# Exploring an antibody interface with ribosomal protein bS20

Target, small ribosomal subunit protein bS20 from the PVC group: MPHHQAQKKSLRQDAKRYERNRSAKSRVRTLEKKLRATLAKGDVEGARAQFKDVQKALDHAKSRKLLKAETVSRKKGQLAKHVNALAASSAQ

Starting antibody Fv: VH: QVQLQQSGAELVRPGTSVKMSCKAAGYNFKNHFMGWIKQRPGHGLEWIGDIHPASGMINYNEKFKVKATLTADTSSVTAYMQLSSLTSEDSAIYYCTRGQGRLIAYWGQGTLVTVSA VL: DIVMTQSPSSLAMSVGQKVTLSCKSSQSLFYSRDGKNLLAWYQQKPGQSPKMLVYFASTRDSGVPDRFIGSGSGTDFTLTISSVQAEDLADYFCQQSDDLPFTFGAGTKLELK

Folding the sequences together gives this model.
Amino acid sequence: MPHHQAQKKSLRQDAKRYERNRSAKSRVRTLEKKLRATLAKGDVEGARAQFKDVQKALDHAKSRKLLKAETVSRKKGQLAKHVNALAASSAQ
Amino acid sequence: QVQLQQSGAELVRPGTSVKMSCKAAGYNFKNHFMGWIKQRPGHGLEWIGDIHPASGMINYNEKFKVKATLTADTSSVTAYMQLSSLTSEDSAIYYCTRGQGRLIAYWGQGTLVTVSA
Amino acid sequence: DIVMTQSPSSLAMSVGQKVTLSCKSSQSLFYSRDGKNLLAWYQQKPGQSPKMLVYFASTRDSGVPDRFIGSGSGTDFTLTISSVQAEDLADYFCQQSDDLPFTFGAGTKLELK
């Protein structure tokens, strides 16, 4: 009885963890795609706002160990470079 | 005024690669996305991708991600597209384009690529 | 990918007639940050590059005659040519710039009857 109950609880917890981890990875990809589209449209202010959302999603994925710290830092740096370059292009 | 001057027509064999150019004038080249569009007779217009010369950002249509390679050279004010592993499906006119914000407002004259055995 | 559906595929008209071209998108093109629908119309004559006629669904590009009227919102858009001229005989494409990849309709060919 206790052994069987512990197995049921463990399987349910594993399924919850898998679902959260999958959702966190998918959110990063979705937000980055949205940011890239906004940059391609030349919408600097929209890109700045979405960059904040991408940074939060990347930090969340890092805290869950779904992405390594080096990967997160590199991706933040690349995206920041793109946002800053577009912002500098439109500054008058 | 914005000008986009593309390289001349190409007649090439299947399995080879081709690299075409788009020389820009009349605007600050590095500060604007340069896009590329494929047009085949009867198949309409397909956006291949774009590149931002200053930031190095490149967006590809997934359909062309393996086929096309986009580059830009700010010193020569020229964007390039290389097409690899050519097949008859790659025979088309290819346009370079410059956006104006959200708009594809400026088009080069097109580069005709013919892939023939 | 956002699918752009144009109709009709071709249309034969006489000079002076009113023409209405349809473009439908598989999802809304409304960009809330701008309050604009990110839909453009292009004209292409044989041997030439496309030329933008209308952007933001209803704004004519500089130098485009008043007879070209873009309208619609969300997923349903039209280009109306109020009185067709001989020089208007061309292919017409709609294009969305709301999401990557940017996509075009298959086009409408406008011919002289």

The site centres on two helical stretches of the target, around Arg36–Lys41 and His82–Ser89, plus the loop residue Asp43. Antibody residues carry H: (heavy) or L: (light) and are numbered sequentially along each chain, while target residues have no prefix. All structures and binding effects here are computed rather than measured, and may be mistaken.

## 1. H:His52→Phe

In CDR-H2, H:His52 only grazes Ala85 and Ser89. Does phenylalanine here disrupt association with the target?

Prediction: No, association is promoted, and this variant becomes the running best. The new ring rests against Ala85 and Leu86, whose nonpolar side chains probably suit it better than they suit histidine.

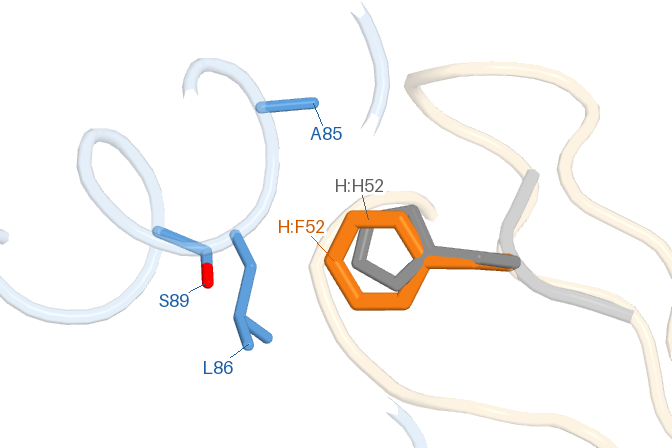
H:His52→Phe beside Ala85, Leu86 and Ser89, with the old side chain gray, the new one orange and target residues blue. The close-ups each come from a single predicted structure, whose polar contacts are dashed; only those that persist from model to model count as bonds in the text.

## 2. H:Gly99→Arg

H:Gly99, in CDR-H3, makes no lasting target contact. What does arginine do to the strength of the complex?

Prediction: It weakens it, so glycine stays. Arginine touches Ala40 and hydrogen-bonds to its backbone, but the H:Ile58 backbone loses its bond to Arg36, which may outweigh the gain.

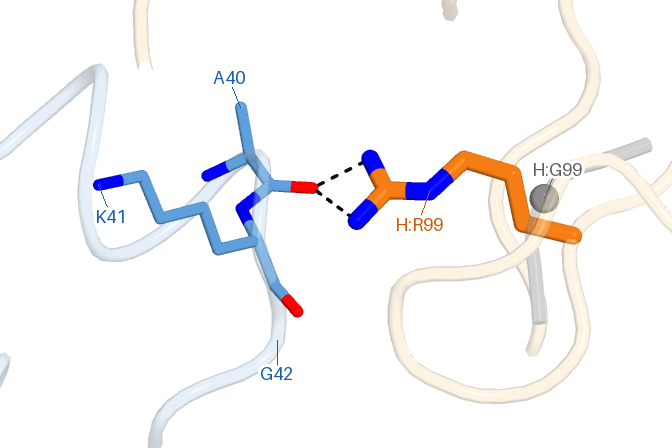
H:Gly99→Arg with Ala40, Lys41 and Gly42.

## 3. H:Ile58→Gln

H:Ile58, in CDR-H2, hydrogen-bonds to Arg36 through its backbone. Does glutamine leave the target bound more firmly than the running best does?

Prediction: No, about as firmly, and isoleucine is retained. The bond persists, presumably because either residue supplies the same backbone.

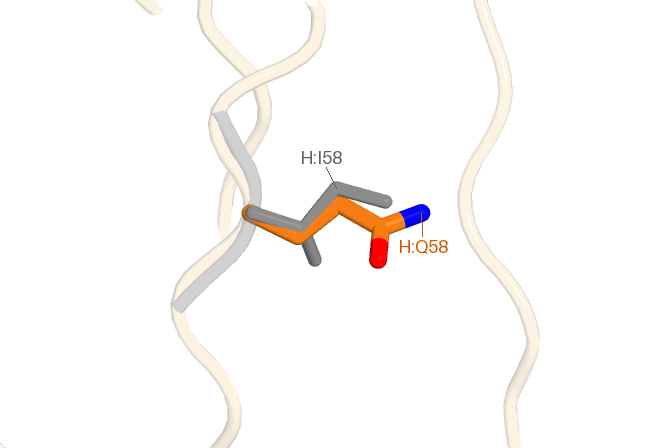
H:Ile58→Gln, with no target residue near enough to draw.

## 4. L:Tyr31→Arg

In CDR-L1, L:Tyr31 lies against Lys41 and Asp43 and hydrogen-bonds to the latter. Does arginine disrupt association?

Prediction: Yes, severely, so tyrosine stays. Arginine forms a salt bridge with Asp43, but the ring's packing disappears, as does the bridge from L:Asp98 to Lys41. Charge pairing apparently cannot replace what tyrosine provides.

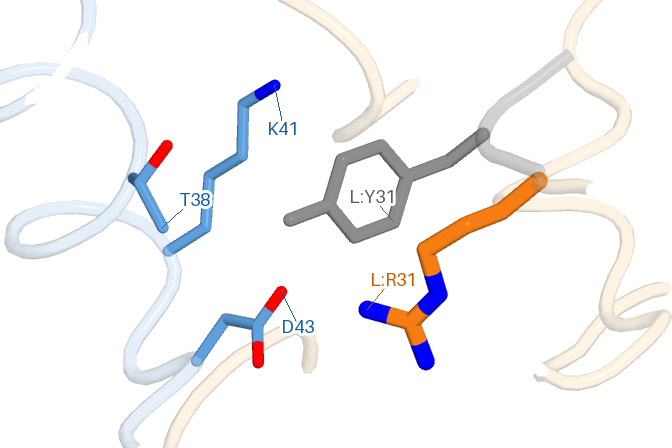
L:Tyr31→Arg with Thr38, Lys41 and Asp43.

## 5. L:Tyr31→Leu

Leucine now replaces the same tyrosine beside Lys41 and Asp43. What does this do to the strength of the complex?

Prediction: It weakens it greatly and is dropped. No reliable binding arrangement emerges, so blaming the missing ring and hydroxyl is only a guess.

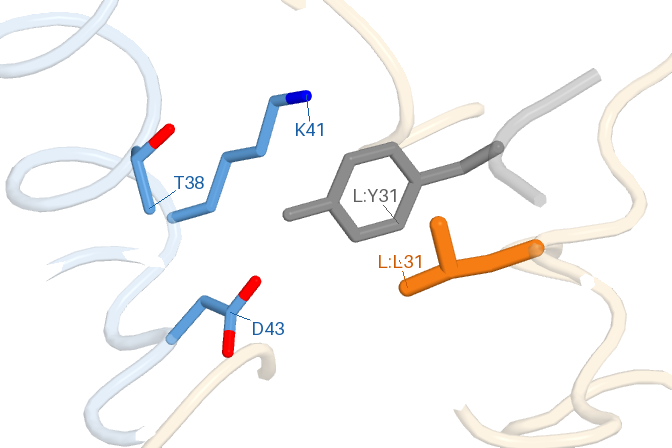
L:Tyr31→Leu with Thr38, Lys41 and Asp43.

## 6. L:Arg33→His

L:Arg33, in CDR-L1, touches Gly46 and forms a salt bridge with Asp43. Is the target held more firmly with histidine?

Prediction: No, less firmly, so arginine remains. Histidine contacts Asp43 and hydrogen-bonds to it but, being mostly neutral, is probably a poorer partner for the carboxylate.

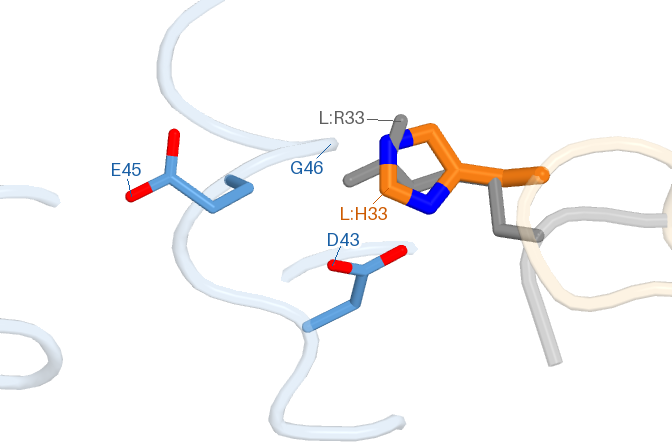
L:Arg33→His with Asp43, Glu45 and Gly46.

## 7. H:Met57→Leu and H:Arg102→Met

H:Met57 (CDR-H2) touches Arg36, Leu39 and His82. H:Arg102 (CDR-H3) lies against Lys41, hydrogen-bonds to its backbone and forms a salt bridge with Asp43. Do these substitutions disrupt association?

Prediction: No, they promote it, and both join the running best. H:Leu57 keeps Leu39 and His82, H:Met102 holds Lys41 through packing and a backbone-to-backbone bond, and H:Ser55 gains contact with Lys81. A better fit may offset the lost salt bridge, though neither substitution can be credited alone.

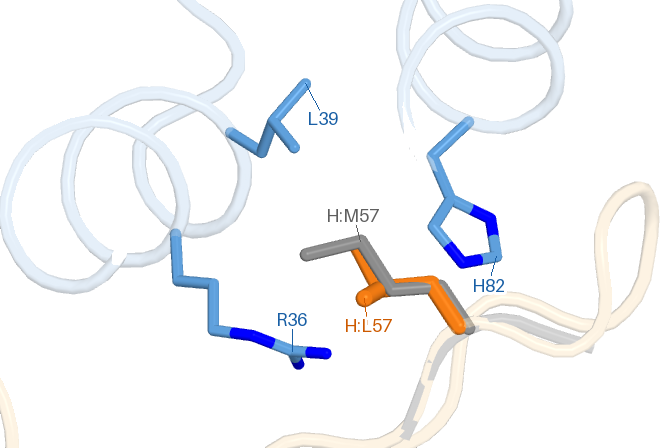
H:Met57→Leu with Arg36, Leu39 and His82.

## 8. H:Phe33→Tyr and H:Gly99→Arg

H:Phe33 (CDR-H1) rests on Leu39 and Ala40, while H:Gly99 has no steady partner. What does this pair do to the strength of the complex?

Prediction: It strengthens it, and both are carried forward. Tyrosine keeps the old contacts and adds packing and a hydrogen bond with His82, while arginine touches Ala40. Since arginine alone was unfavorable earlier, the new hydroxyl is a plausible source of the gain, but the background has also changed and tyrosine is not tested alone.

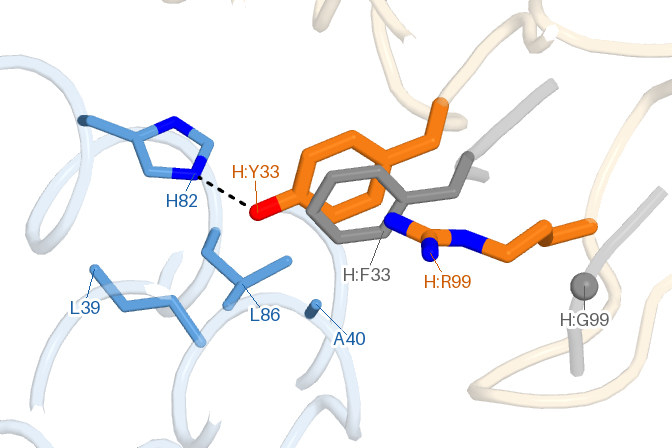
H:Phe33→Tyr and H:Gly99→Arg with Leu39, Ala40, His82 and Leu86.

## 9. H:Phe52→Tyr and L:Leu38→Phe

H:Phe52 contacts His82, Ala85 and Leu86, and L:Leu38 (CDR-L1) touches Lys41. Do these larger residues leave the target bound more firmly?

Prediction: No, less firmly, and neither is kept. L:Phe38 still meets Lys41, but H:Tyr52 loses Ala85 and L:Leu100 loses Ala40. Either a hydroxyl near nonpolar residues or extra light-chain bulk could be responsible.

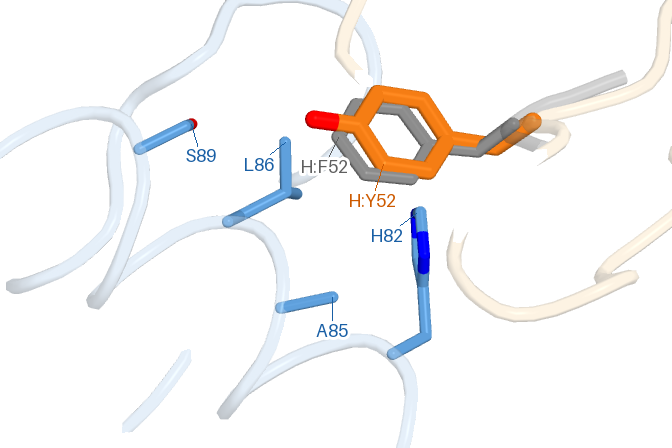
H:Phe52→Tyr with His82, Ala85, Leu86 and Ser89.

## 10. L:Tyr31→Phe

L:Tyr31 packs against Lys41 and Asp43, hydrogen-bonding to Asp43. Does removing only its hydroxyl disrupt association?

Prediction: Yes, so tyrosine stays. Phenylalanine preserves the packing but not the hydrogen bond. Together with the larger setbacks for arginine and leucine, this suggests that ring and hydroxyl both contribute.

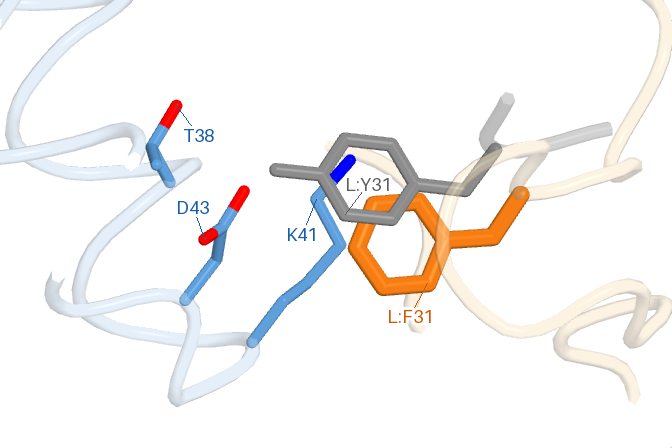
L:Tyr31→Phe with Thr38, Lys41 and Asp43.

## 11. H:Ser55→Trp

H:Ser55, in CDR-H2, sits against Lys81 and His82 and hydrogen-bonds to His82. What does tryptophan do to the strength of the complex?

Prediction: It weakens it sharply, and serine remains. Tryptophan touches both residues without the hydrogen bond, the antibody shifts, and H:Tyr33 stops packing against His82. There seems to be too little room for this ring.

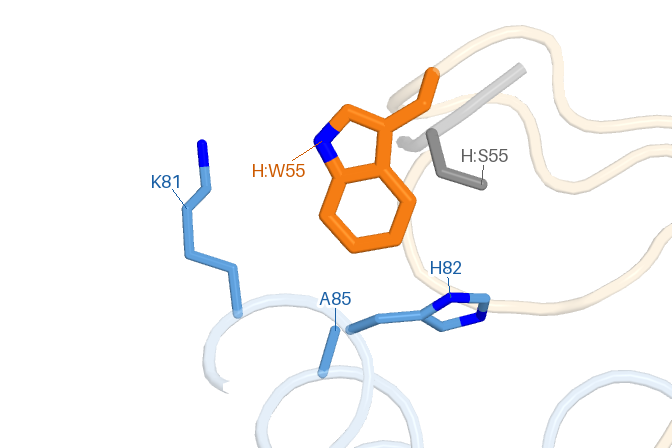
H:Ser55→Trp with Lys81, His82 and Ala85, the old binder overlaid on the new pose.

## 12. H:Phe52→Glu and H:Met102→Trp

H:Phe52 covers His82, Ala85 and Leu86, while H:Met102 touches Lys41. Does this variant hold the target more firmly than the running best?

Prediction: No, far less firmly, and it is discarded. The antibody docks differently, with H:Glu52 bridging to Lys62 and Lys76 near the like-charged Asp59, and H:Trp102 against Lys56, Asp59 and His60. Placing a charge at the original nonpolar patch may be the cause, although the two effects cannot be separated.

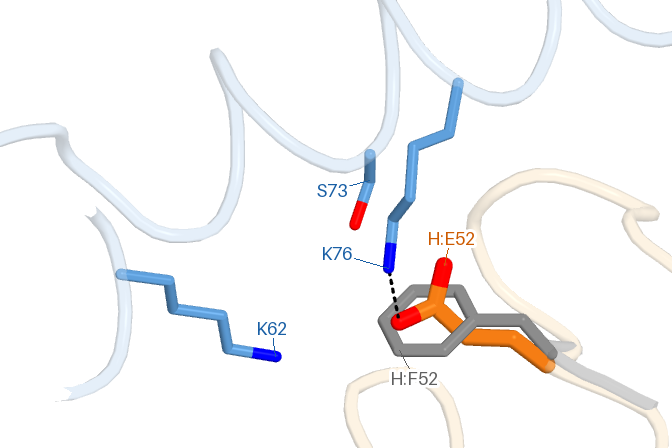
H:Phe52→Glu with Lys62, Ser73 and Lys76, the old binder overlaid on the new pose.

## 13. L:Ser97→Lys

L:Ser97, in CDR-L3, just brushes Lys41. Does lysine here disrupt association?

Prediction: Yes, so serine is kept. The new lysine hardly reaches Lys41 either, and H:Arg99 loses contact with Ala40. These contacts offer no clear explanation.

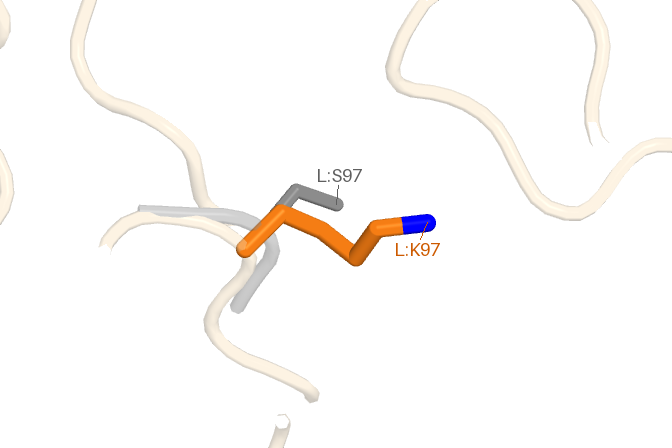
L:Ser97→Lys, with no target residue near enough to draw.

## 14. H:Tyr33→Leu and L:Tyr31→Phe

H:Tyr33 spans Leu39, Ala40 and His82, and L:Tyr31 spans Lys41 and Asp43. What does replacing both do to the strength of the complex?

Prediction: It weakens it greatly, so both tyrosines stay. The antibody shifts, both replacements make only glancing contact, and the tyrosines' hydrogen bonds vanish. L:Tyr31→Phe alone costs less, suggesting that H:Tyr33→Leu adds to the damage.

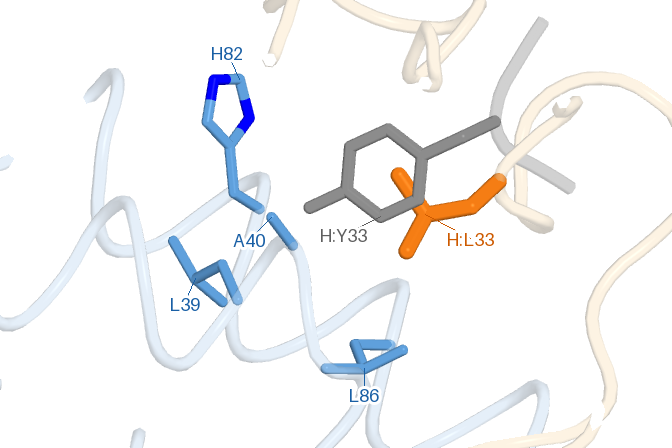
H:Tyr33→Leu with Leu39, Ala40, His82 and Leu86.

## 15. L:Leu100→Pro

L:Leu100, in CDR-L3, nestles against Arg36, Ala37 and Ala40, and its backbone hydrogen-bonds to Lys33. Does proline leave the target bound more firmly?

Prediction: No, less firmly, and leucine remains. Proline keeps only Ala37, while H:Tyr33 and H:Phe52 lose His82. Its short, constrained ring probably cannot cover the same helical surface.

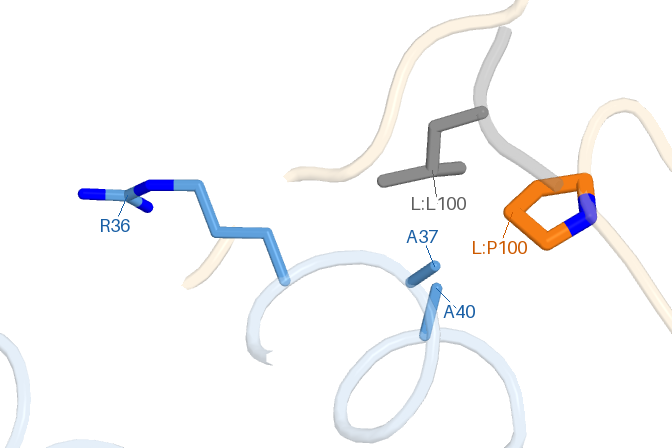
L:Leu100→Pro with Arg36, Ala37 and Ala40.

## 16. H:Tyr33→Leu and H:Asn59→Thr

H:Tyr33 contacts Leu39, Ala40 and His82, and H:Asn59 (CDR-H2) hydrogen-bonds to Arg36. Does this pair of substitutions disrupt association?

Prediction: Yes, severely, and neither is adopted. The antibody shifts, leucine only skims the target, and threonine touches Ala40 instead of bonding to Arg36. Both variants containing H:Leu33 fare badly, which points to the lost tyrosine without isolating it.

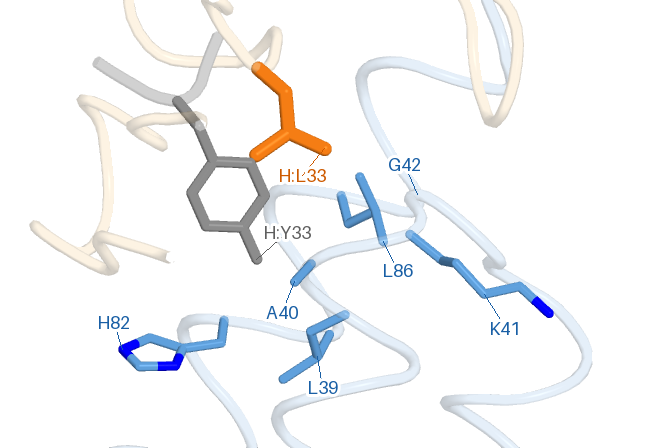
H:Tyr33→Leu with Leu39, Ala40, Lys41, Gly42, His82 and Leu86.

## What does this target want from a binder?

The overall best is variant 8: VH: QVQLQQSGAELVRPGTSVKMSCKAAGYNFKNHYMGWIKQRPGHGLEWIGDIFPASGLINYNEKFKVKATLTADTSSVTAYMQLSSLTSEDSAIYYCTRRQGMLIAYWGQGTLVTVSA VL: DIVMTQSPSSLAMSVGQKVTLSCKSSQSLFYSRDGKNLLAWYQQKPGQSPKMLVYFASTRDSGVPDRFIGSGSGTDFTLTISSVQAEDLADYFCQQSDDLPFTFGAGTKLELK

It carries H:Phe33→Tyr, H:His52→Phe, H:Met57→Leu, H:Gly99→Arg and H:Arg102→Met. It is predicted to bind far better than the starting antibody, with a confidently modelled interface.

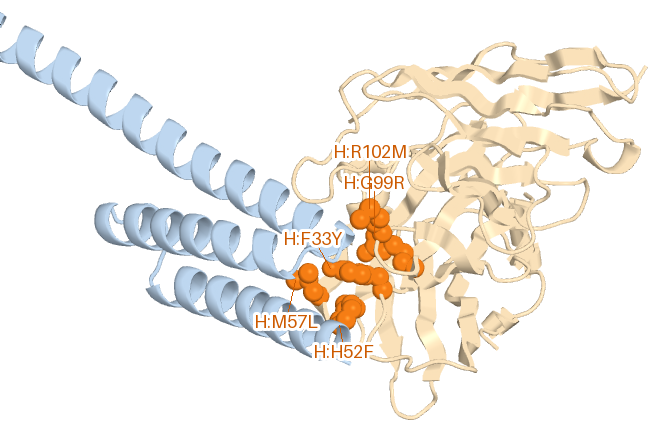
The final complex, with the target pale blue, the binder pale orange and side chains that differ from the start as orange spheres.

The predictions favor three aromatic anchors: tyrosine at H:33 linking Leu39 and Ala40 to His82, phenylalanine at H:52 against Ala85 and Leu86, and tyrosine at L:31 covering Lys41 and bonding to Asp43. Around them, they favor a small polar residue at H:55, arginine at L:33 to pair with Asp43, and leucine at L:100 along the helix. Nonpolar H:Leu57 and H:Met102 are supported as a pair, and H:Arg99 only in company with H:Tyr33.

The predictions argue against replacing either tyrosine, adding bulk at H:55, or placing lysine at L:97 or proline at L:100. More tentatively, they disfavor polar or charged groups at H:52. A new salt bridge is not expected to help when it costs established packing and hydrogen bonds.